Redesigning a minibinder against a Bacteroidales lysozyme

The surface this minibinder covers on its target, a lysozyme from Bacteroidales, takes in a greasy N-terminal helix, the loops and helices that follow it, and a C-terminal helix that mixes hydrophobic and positively charged side chains. The binder is helical and 74 residues long.

Target sequence: MRWLLSLVALLTVLVGNASNTGRHRSSLMALDPFERACVLIRHYETLHTPAHWPTIAYGHVVKKGEKYQKRQYSHAEADRILRKDLSTLCAYYRSYGRDSLLLACLAYNVGSGRIRNSALLKKLRSGNRDIQKEYVSFCRYKGKTRKQLYRRRLMELALFFDG

Starting binder: MSEDEIIKALEKILKSKKARKIFKKILKIADGDPDEMVKKLDKIADDDDDDDEEARYFFILIVRIISKIIFGRR

Structure prediction before any mutation:
Amino acid sequence: MRWLLSLVALLTVLVGNASNTGRHRSSLMALDPFERACVLIRHYETLHTPAHWPTIAYGHVVKKGEKYQKRQYSHAEADRILRKDLSTLCAYYRSYGRDSLLLACLAYNVGSGRIRNSALLKKLRSGNRDIQKEYVSFCRYKGKTRKQLYRRRLMELALFFDG
Amino acid sequence: MSEDEIIKALEKILKSKKARKIFKKILKIADGDPDEMVKKLDKIADDDDDDDEEARYFFILIVRIISKIIFGRR
């Protein structure tokens, strides 16, 4: 009991000190959510090489009509492509409000088509916040559940889902 | 999360030895370089047993609390 009250009091003070001013610099948790998402995507996608063509940069699949070339992209170039793609996806899910970034991160990996008409979206639209099972179910690749994808879904929930 | 939900979550964390261990690990790395922090978080998540649903629950809960309460509102 006393340790609980002390910890709650300490956390309250730390939240008050960190929330509006000199945040712990460079901390992942102190980044704006969009910046945090970029860090996470770079981690899981890594910088692709020409051998991965037509996938370039941090996992961008070149589409018909785009003028990207089969070459090595720099981290700076790949970051710009990532930010454009993520921004577009956030706008696509704008009507989901506070859940738009989570859905954008998911769609970046699995494509918006796989998310369309899903149990996940139905729950979110109805205000149902119990979506962990539905969200982590997006962990299949070529018909198999992938442990790495499951872990990625958990990380996305932890960093971007607010309750 | 409501204030009541946060308080209940903190109570659960403080009563669980496993959750306190996860909390300490995450708190130690929370003030580091963002790219390195992501790597370390991913390793903490990977170290948990796949069948340990409680550890996964606490991992998510602890990251949300540290992010929302300690380092910011977003």

Every structure and change in binding here is computed, not measured. Each design is compared with the parent sequence, meaning the best so far, and its swaps carry forward only if it improves on that parent.

1. D42F replaces a binder aspartate in helix 3 that hydrogen-bonds to target H43 and Y44 and forms a salt bridge with R151. The predicted effect on affinity is highly detrimental. No reliable pose emerges, but a phenyl ring can make none of those polar bonds, which probably explains the loss.

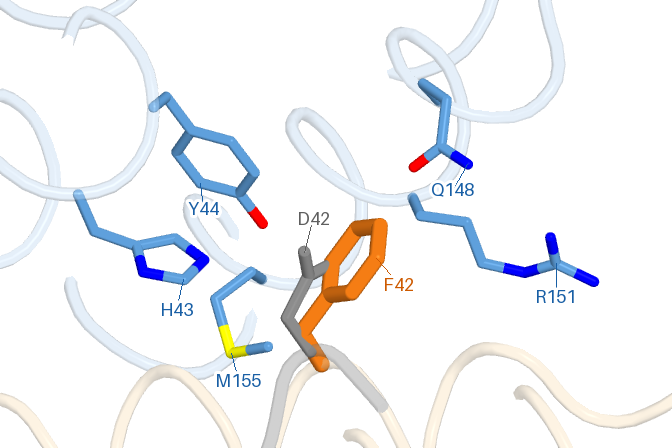
D42F near target H43, Y44 and R151, with the old side chain gray, the new one orange and target residues blue. Dashes in these pictures mark polar contacts in a single prediction; the text goes by what most predictions agree on, which may be fewer bonds.

2. A30N changes a binder loop residue whose backbone hydrogen-bonds to target S27, while F59L changes a helix 4 residue resting on target M155. Predicted binding after these swaps is weaker. The complex is too uncertain to read, and neither swap can be blamed alone.

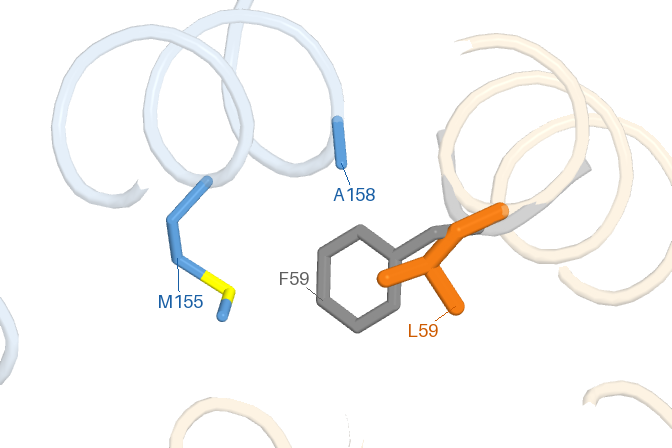
F59L beside target M155 and A158.

3. D42L puts leucine in place of the aspartate that bonds with target H43, Y44 and R151. Modelled with the target, this design is seemingly a much weaker binder. It has no dependable pose. Leucine is smaller than phenylalanine, so the shared problem may be lost polar bonds more than bulk.

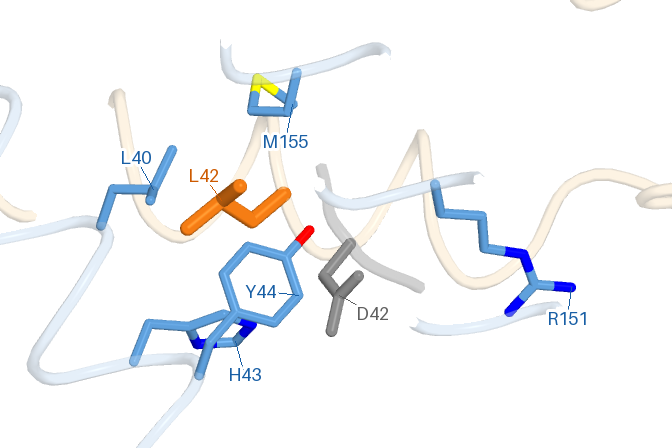
D42L among target L40, H43, Y44 and R151.

4. V63D changes a helix 4 valine that sits against target M29 and A158. The predicted call is that it sharply reduces binding. The new contacts are uncertain, but burying a charge between nonpolar side chains is likely to be costly.

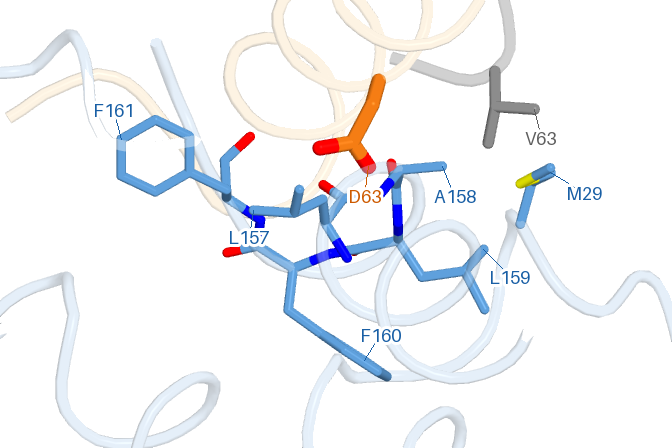
V63D laid onto the parent's pose, near target M29 and A158.

5. A45G removes a helix 3 methyl group that only grazes target R151. With this swap built in, the target is expected to find the binder a looser partner. The model cannot place it with confidence. Glycine may loosen the helix, and it offers no side chain for packing.

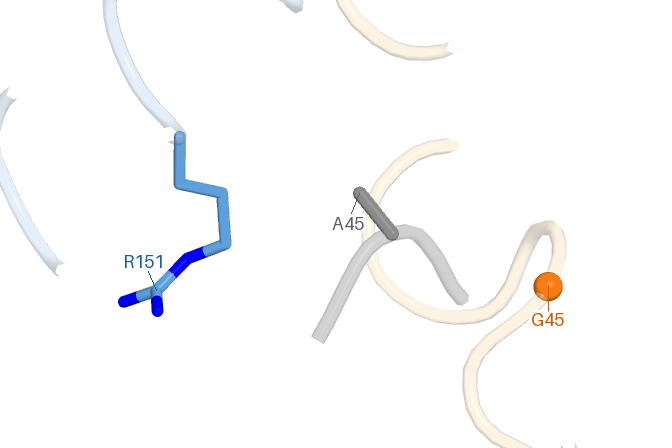
A45G laid onto the parent's pose, beside target R151.

6. D42Q trades the aspartate facing target H43, Y44 and R151 for a longer, neutral amide. Once it is made, the predicted interaction is severely undermined. No trustworthy pose results. Polarity alone seems insufficient, which suggests that aspartate's charge, its short reach or both matter.

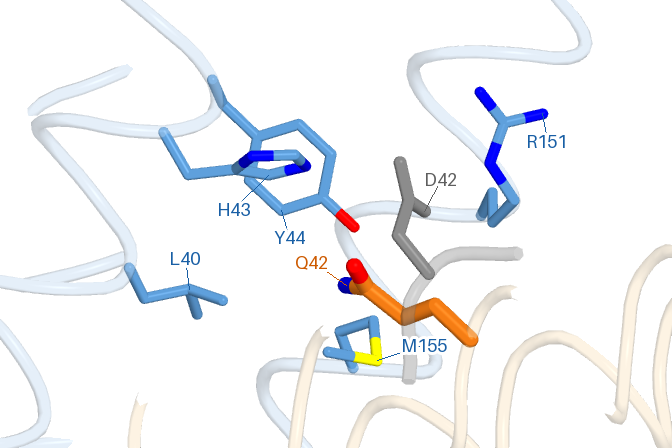
D42Q laid onto the parent's pose, near target H43, Y44 and R151.

7. D31S alters a binder loop residue hydrogen-bonded to target H24, and D46E lengthens a helix 3 residue salt-bridged to target R151. The predicted effect on affinity is beneficial, and both swaps carry forward. S31 just brushes target S27, while E46 lies against R151 without the bridge. Binder L27 gains target L14, and binder E11 loses target L4. These contacts do not readily explain the gain.

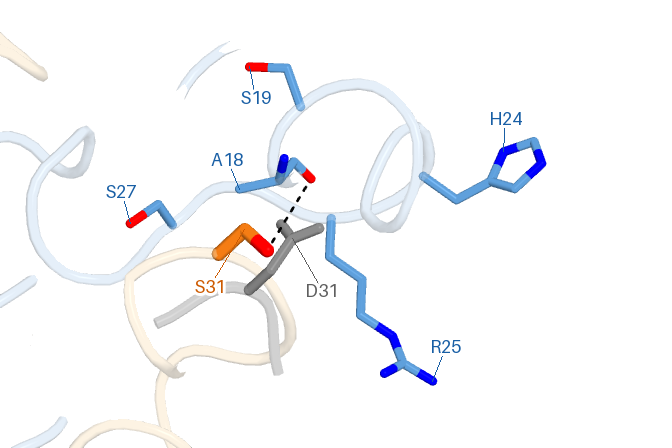
D31S near target H24 and S27.

8. M37F changes a helix 3 methionine nestled against target L28 and M29. Computed binding after the swap is much weaker. There is no reliable pose to inspect, but a rigid ring may not fit where flexible methionine does.

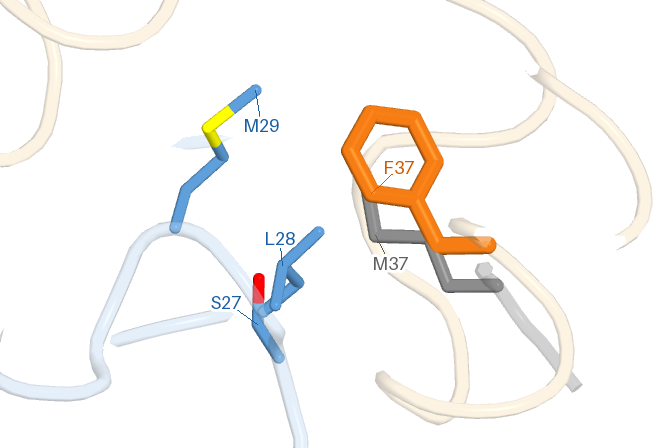
M37F beside target S27, L28 and M29.

9. K28E reverses the charge of a helix 2 residue with no lasting target contact. The modelled design appears to be a weaker binder. E28 also stays clear of the target, and although binder A45 now leans on target R151, the contacts leave the decline unexplained.

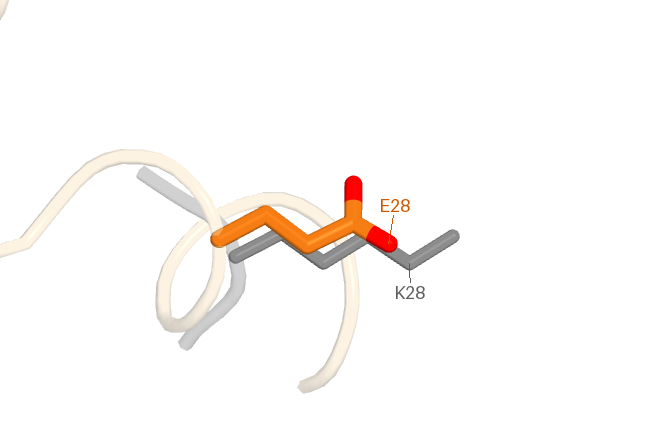
K28E, with no target residue close enough to draw.

10. D35E lengthens a helix 3 aspartate that forms a salt bridge with target R42. The prediction is that it enhances binding, so E35 joins the parent sequence. It keeps the bridge and also touches target V39. The extra methylene probably adds packing while preserving the charge pair.

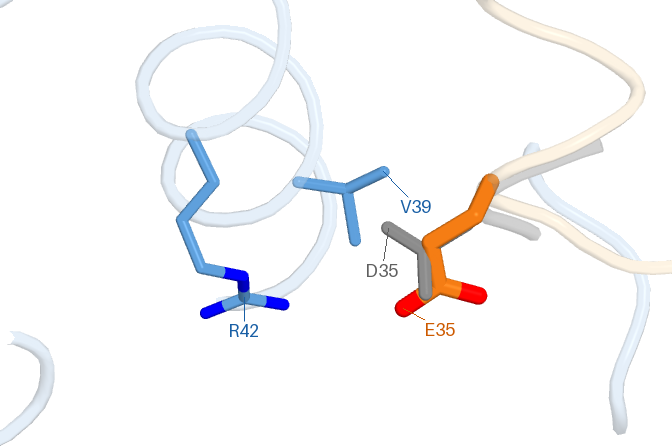
D35E beside target V39 and R42.

11. K39R and D42I both change helix 3, where K39 rests on target H43 and D42 bonds with target H43, Y44 and R151. With both built in, the target is expected to find the binder a looser partner. The pose shifts: R39 meets target V39, and I42 lies against target L40, H43 and Y44 without polar bonds. The binder gains contacts on the target's N-terminal helix, while its P34 loses several. New packing apparently fails to repay these losses, though the swaps' effects cannot be separated.

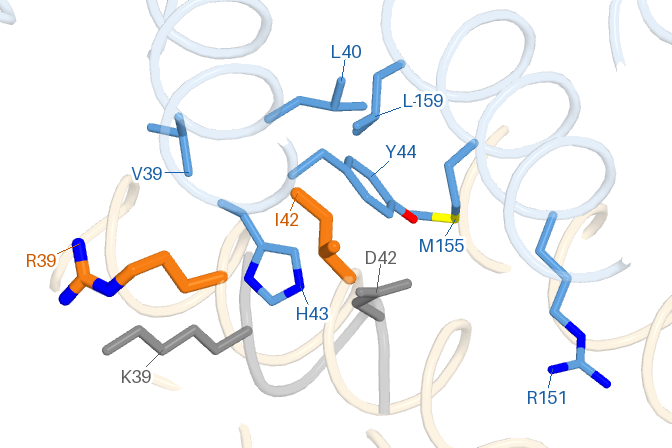
D42I and K39R near target V39, L40, H43, Y44 and R151.

12. K39H changes the lysine against target H43, and I69W enlarges a helix 4 residue touching target L11. Once both are made, the modelled interaction is badly undermined. H39 still meets H43, but W69 finds no steady partner. The binder shifts, its V63 leaves target M29, and its R64 loses a hydrogen bond to the backbone of target F161. Tryptophan's bulk is a plausible cause, but it is not tested alone.

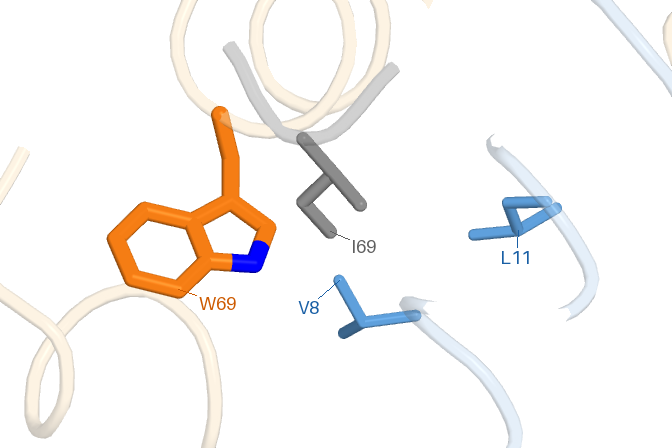
I69W near target V8 and L11.

13. A30S changes a binder loop residue that now only skims target S27, and F71L shrinks a helix 4 residue lying on target H24 and M29. The expected effect on affinity is strongly detrimental. The pose moves, leaving S30 in faint contact with target R23, and L71 with M29. Losing the ring's broad surface may be responsible, though S30 could contribute.

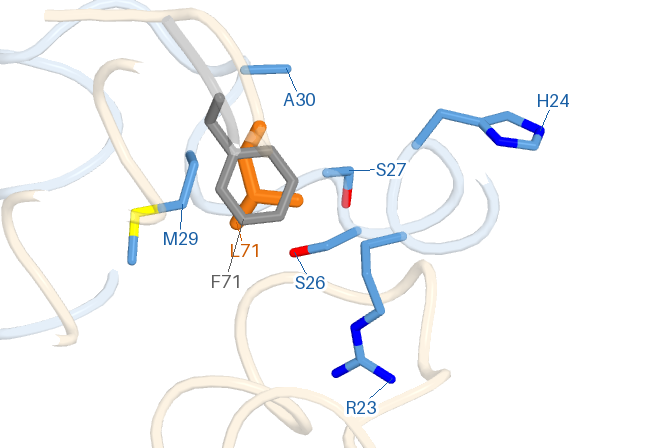
F71L near target H24, S27 and M29.

14. R56W replaces a helix 4 arginine that hydrogen-bonds to target Y150 and lies along Y150 and L154. Predicted binding after the swap is weaker. W56 keeps both neighbours and reaches target V136, but the hydrogen bond goes. Binder G32 and R74 gain contacts, while binder M37 loses target M29. The losses seem to outweigh the additions.

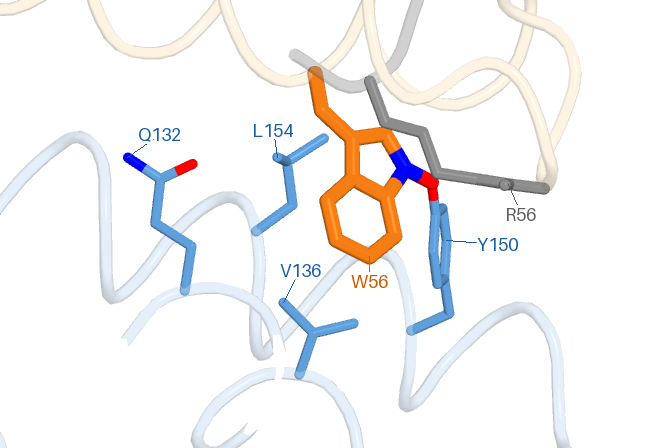
R56W among target V136, Y150 and L154.

15. K28E returns, now on the parent sequence carrying E35, where K28 still has no steady target contact. In the modelled complex, this design is seemingly a weaker binder. E28 again finds no partner. An effect on the binder's fold or overall charge is possible, but the contacts offer no explanation.

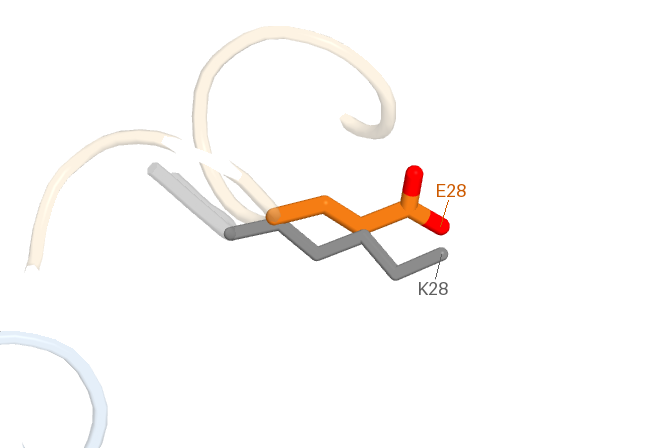
K28E, with no target residue within drawing distance.

16. I66L moves the branch point of a helix 4 side chain that has no consistent target contact. The predicted call is reduced binding. L66 only grazes target L11, which explains little; the binder's own packing may prefer isoleucine.

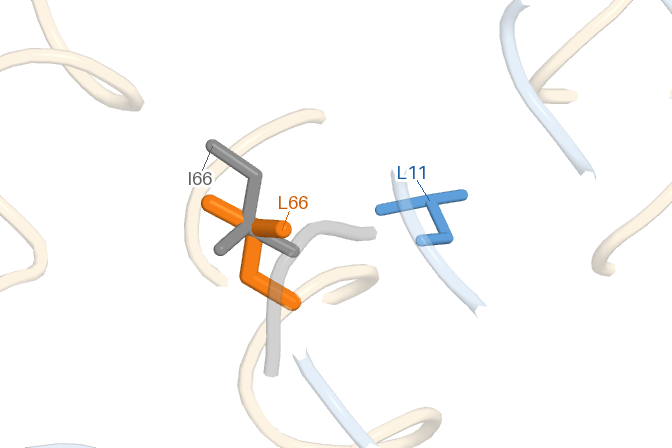
I66L beside target L11.

17. A45L enlarges the helix 3 alanine, which now rests on target R151. With it built in, the target is expected to find the binder a tighter partner, and the swap is kept. L45 retains R151 and reaches target L154 and M155, probably filling a hydrophobic space that alanine leaves open.

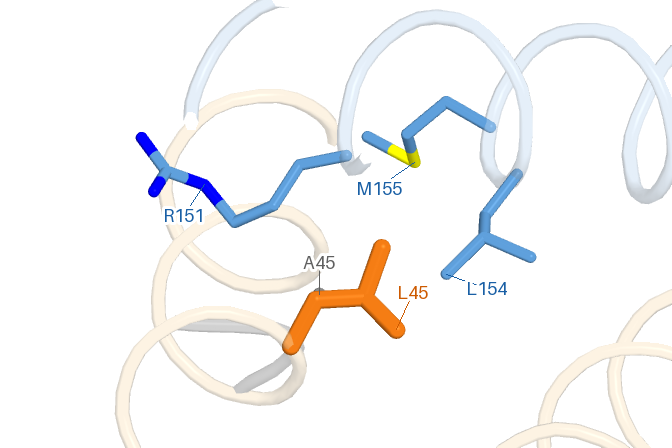
A45L beside target R151, L154 and M155.

18. L45W enlarges that leucine, which touches target R151, L154 and M155. Once it is made, the predicted interaction is greatly undermined. W45 loses M155, binder E46 leaves R151, and binder L10 and L27 lose contacts on the target's N-terminal helix. The site seems to have a size limit that leucine meets and tryptophan exceeds.

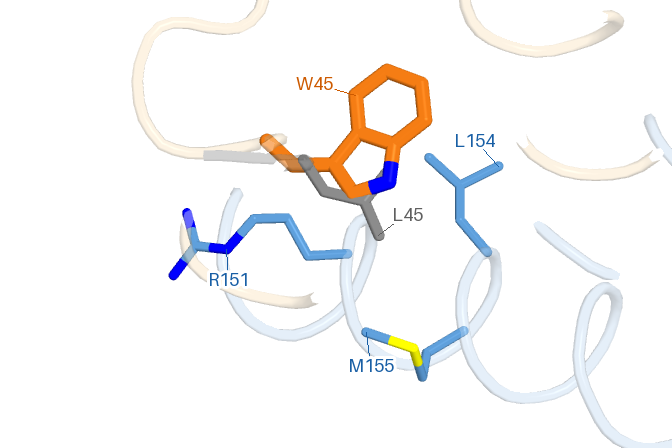
L45W beside target R151, L154 and M155.

19. S67I and I69V both change helix 4, where S67 scarcely reaches target M29 and I69 sits on target L11. The predicted effect on affinity is beneficial, and both are kept. I67 fits against target M29, R36 and L159, while V69 just brushes target V8. Binder R64 gains a hydrogen bond to the backbone of target A158 but nears the like-charged R36, and some hydrophobic contacts elsewhere come and go. The packing of I67 is a plausible source of the gain, though neither swap is isolated.

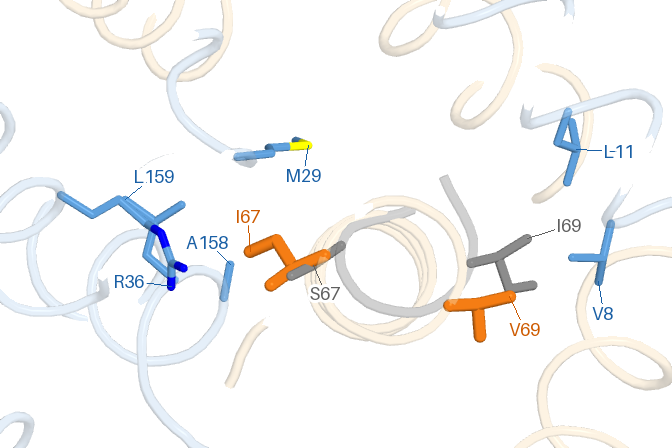
S67I and I69V near target V8, L11, M29, R36 and L159.

The best design overall is design 19, which carries D31S, D35E, A45L, D46E, S67I and I69V. It is predicted to bind far better than the start, with a confidently modelled interface.

Final binder: MSEDEIIKALEKILKSKKARKIFKKILKIASGDPEEMVKKLDKILEDDDDDDEEARYFFILIVRIIIKVIFGRR

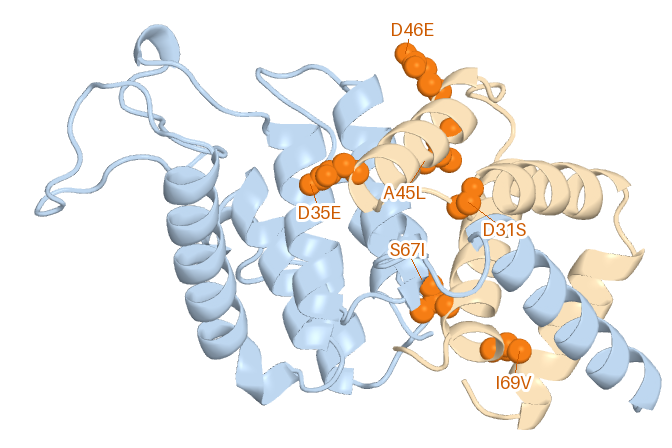
The whole final complex, with the target pale blue, the binder pale orange and side chains that differ from the start as orange spheres.

The predictions favor a binder that grips this target mainly through helices 3 and 4, with acidic side chains facing the target's arginines. Aspartate is preferred at binder position 42, against target H43, Y44 and R151, and glutamate at position 35, against target V39 and R42.

Around these, they favor hydrophobic side chains of the right size: leucine at 45 for target L154 and M155, methionine at 37 for target L28 and M29, and valine at 63 for target M29 and A158. Binder I67, F59 and F71 also look useful, though that evidence comes from paired swaps.

They argue against removing the charge at binder position 42, adding an acid at 63, putting glycine at 45, or forcing large aromatic rings into 37, 45 or 56. Binder K28 and I66 are also better retained, a reminder that a residue with little target contact is not always free to change.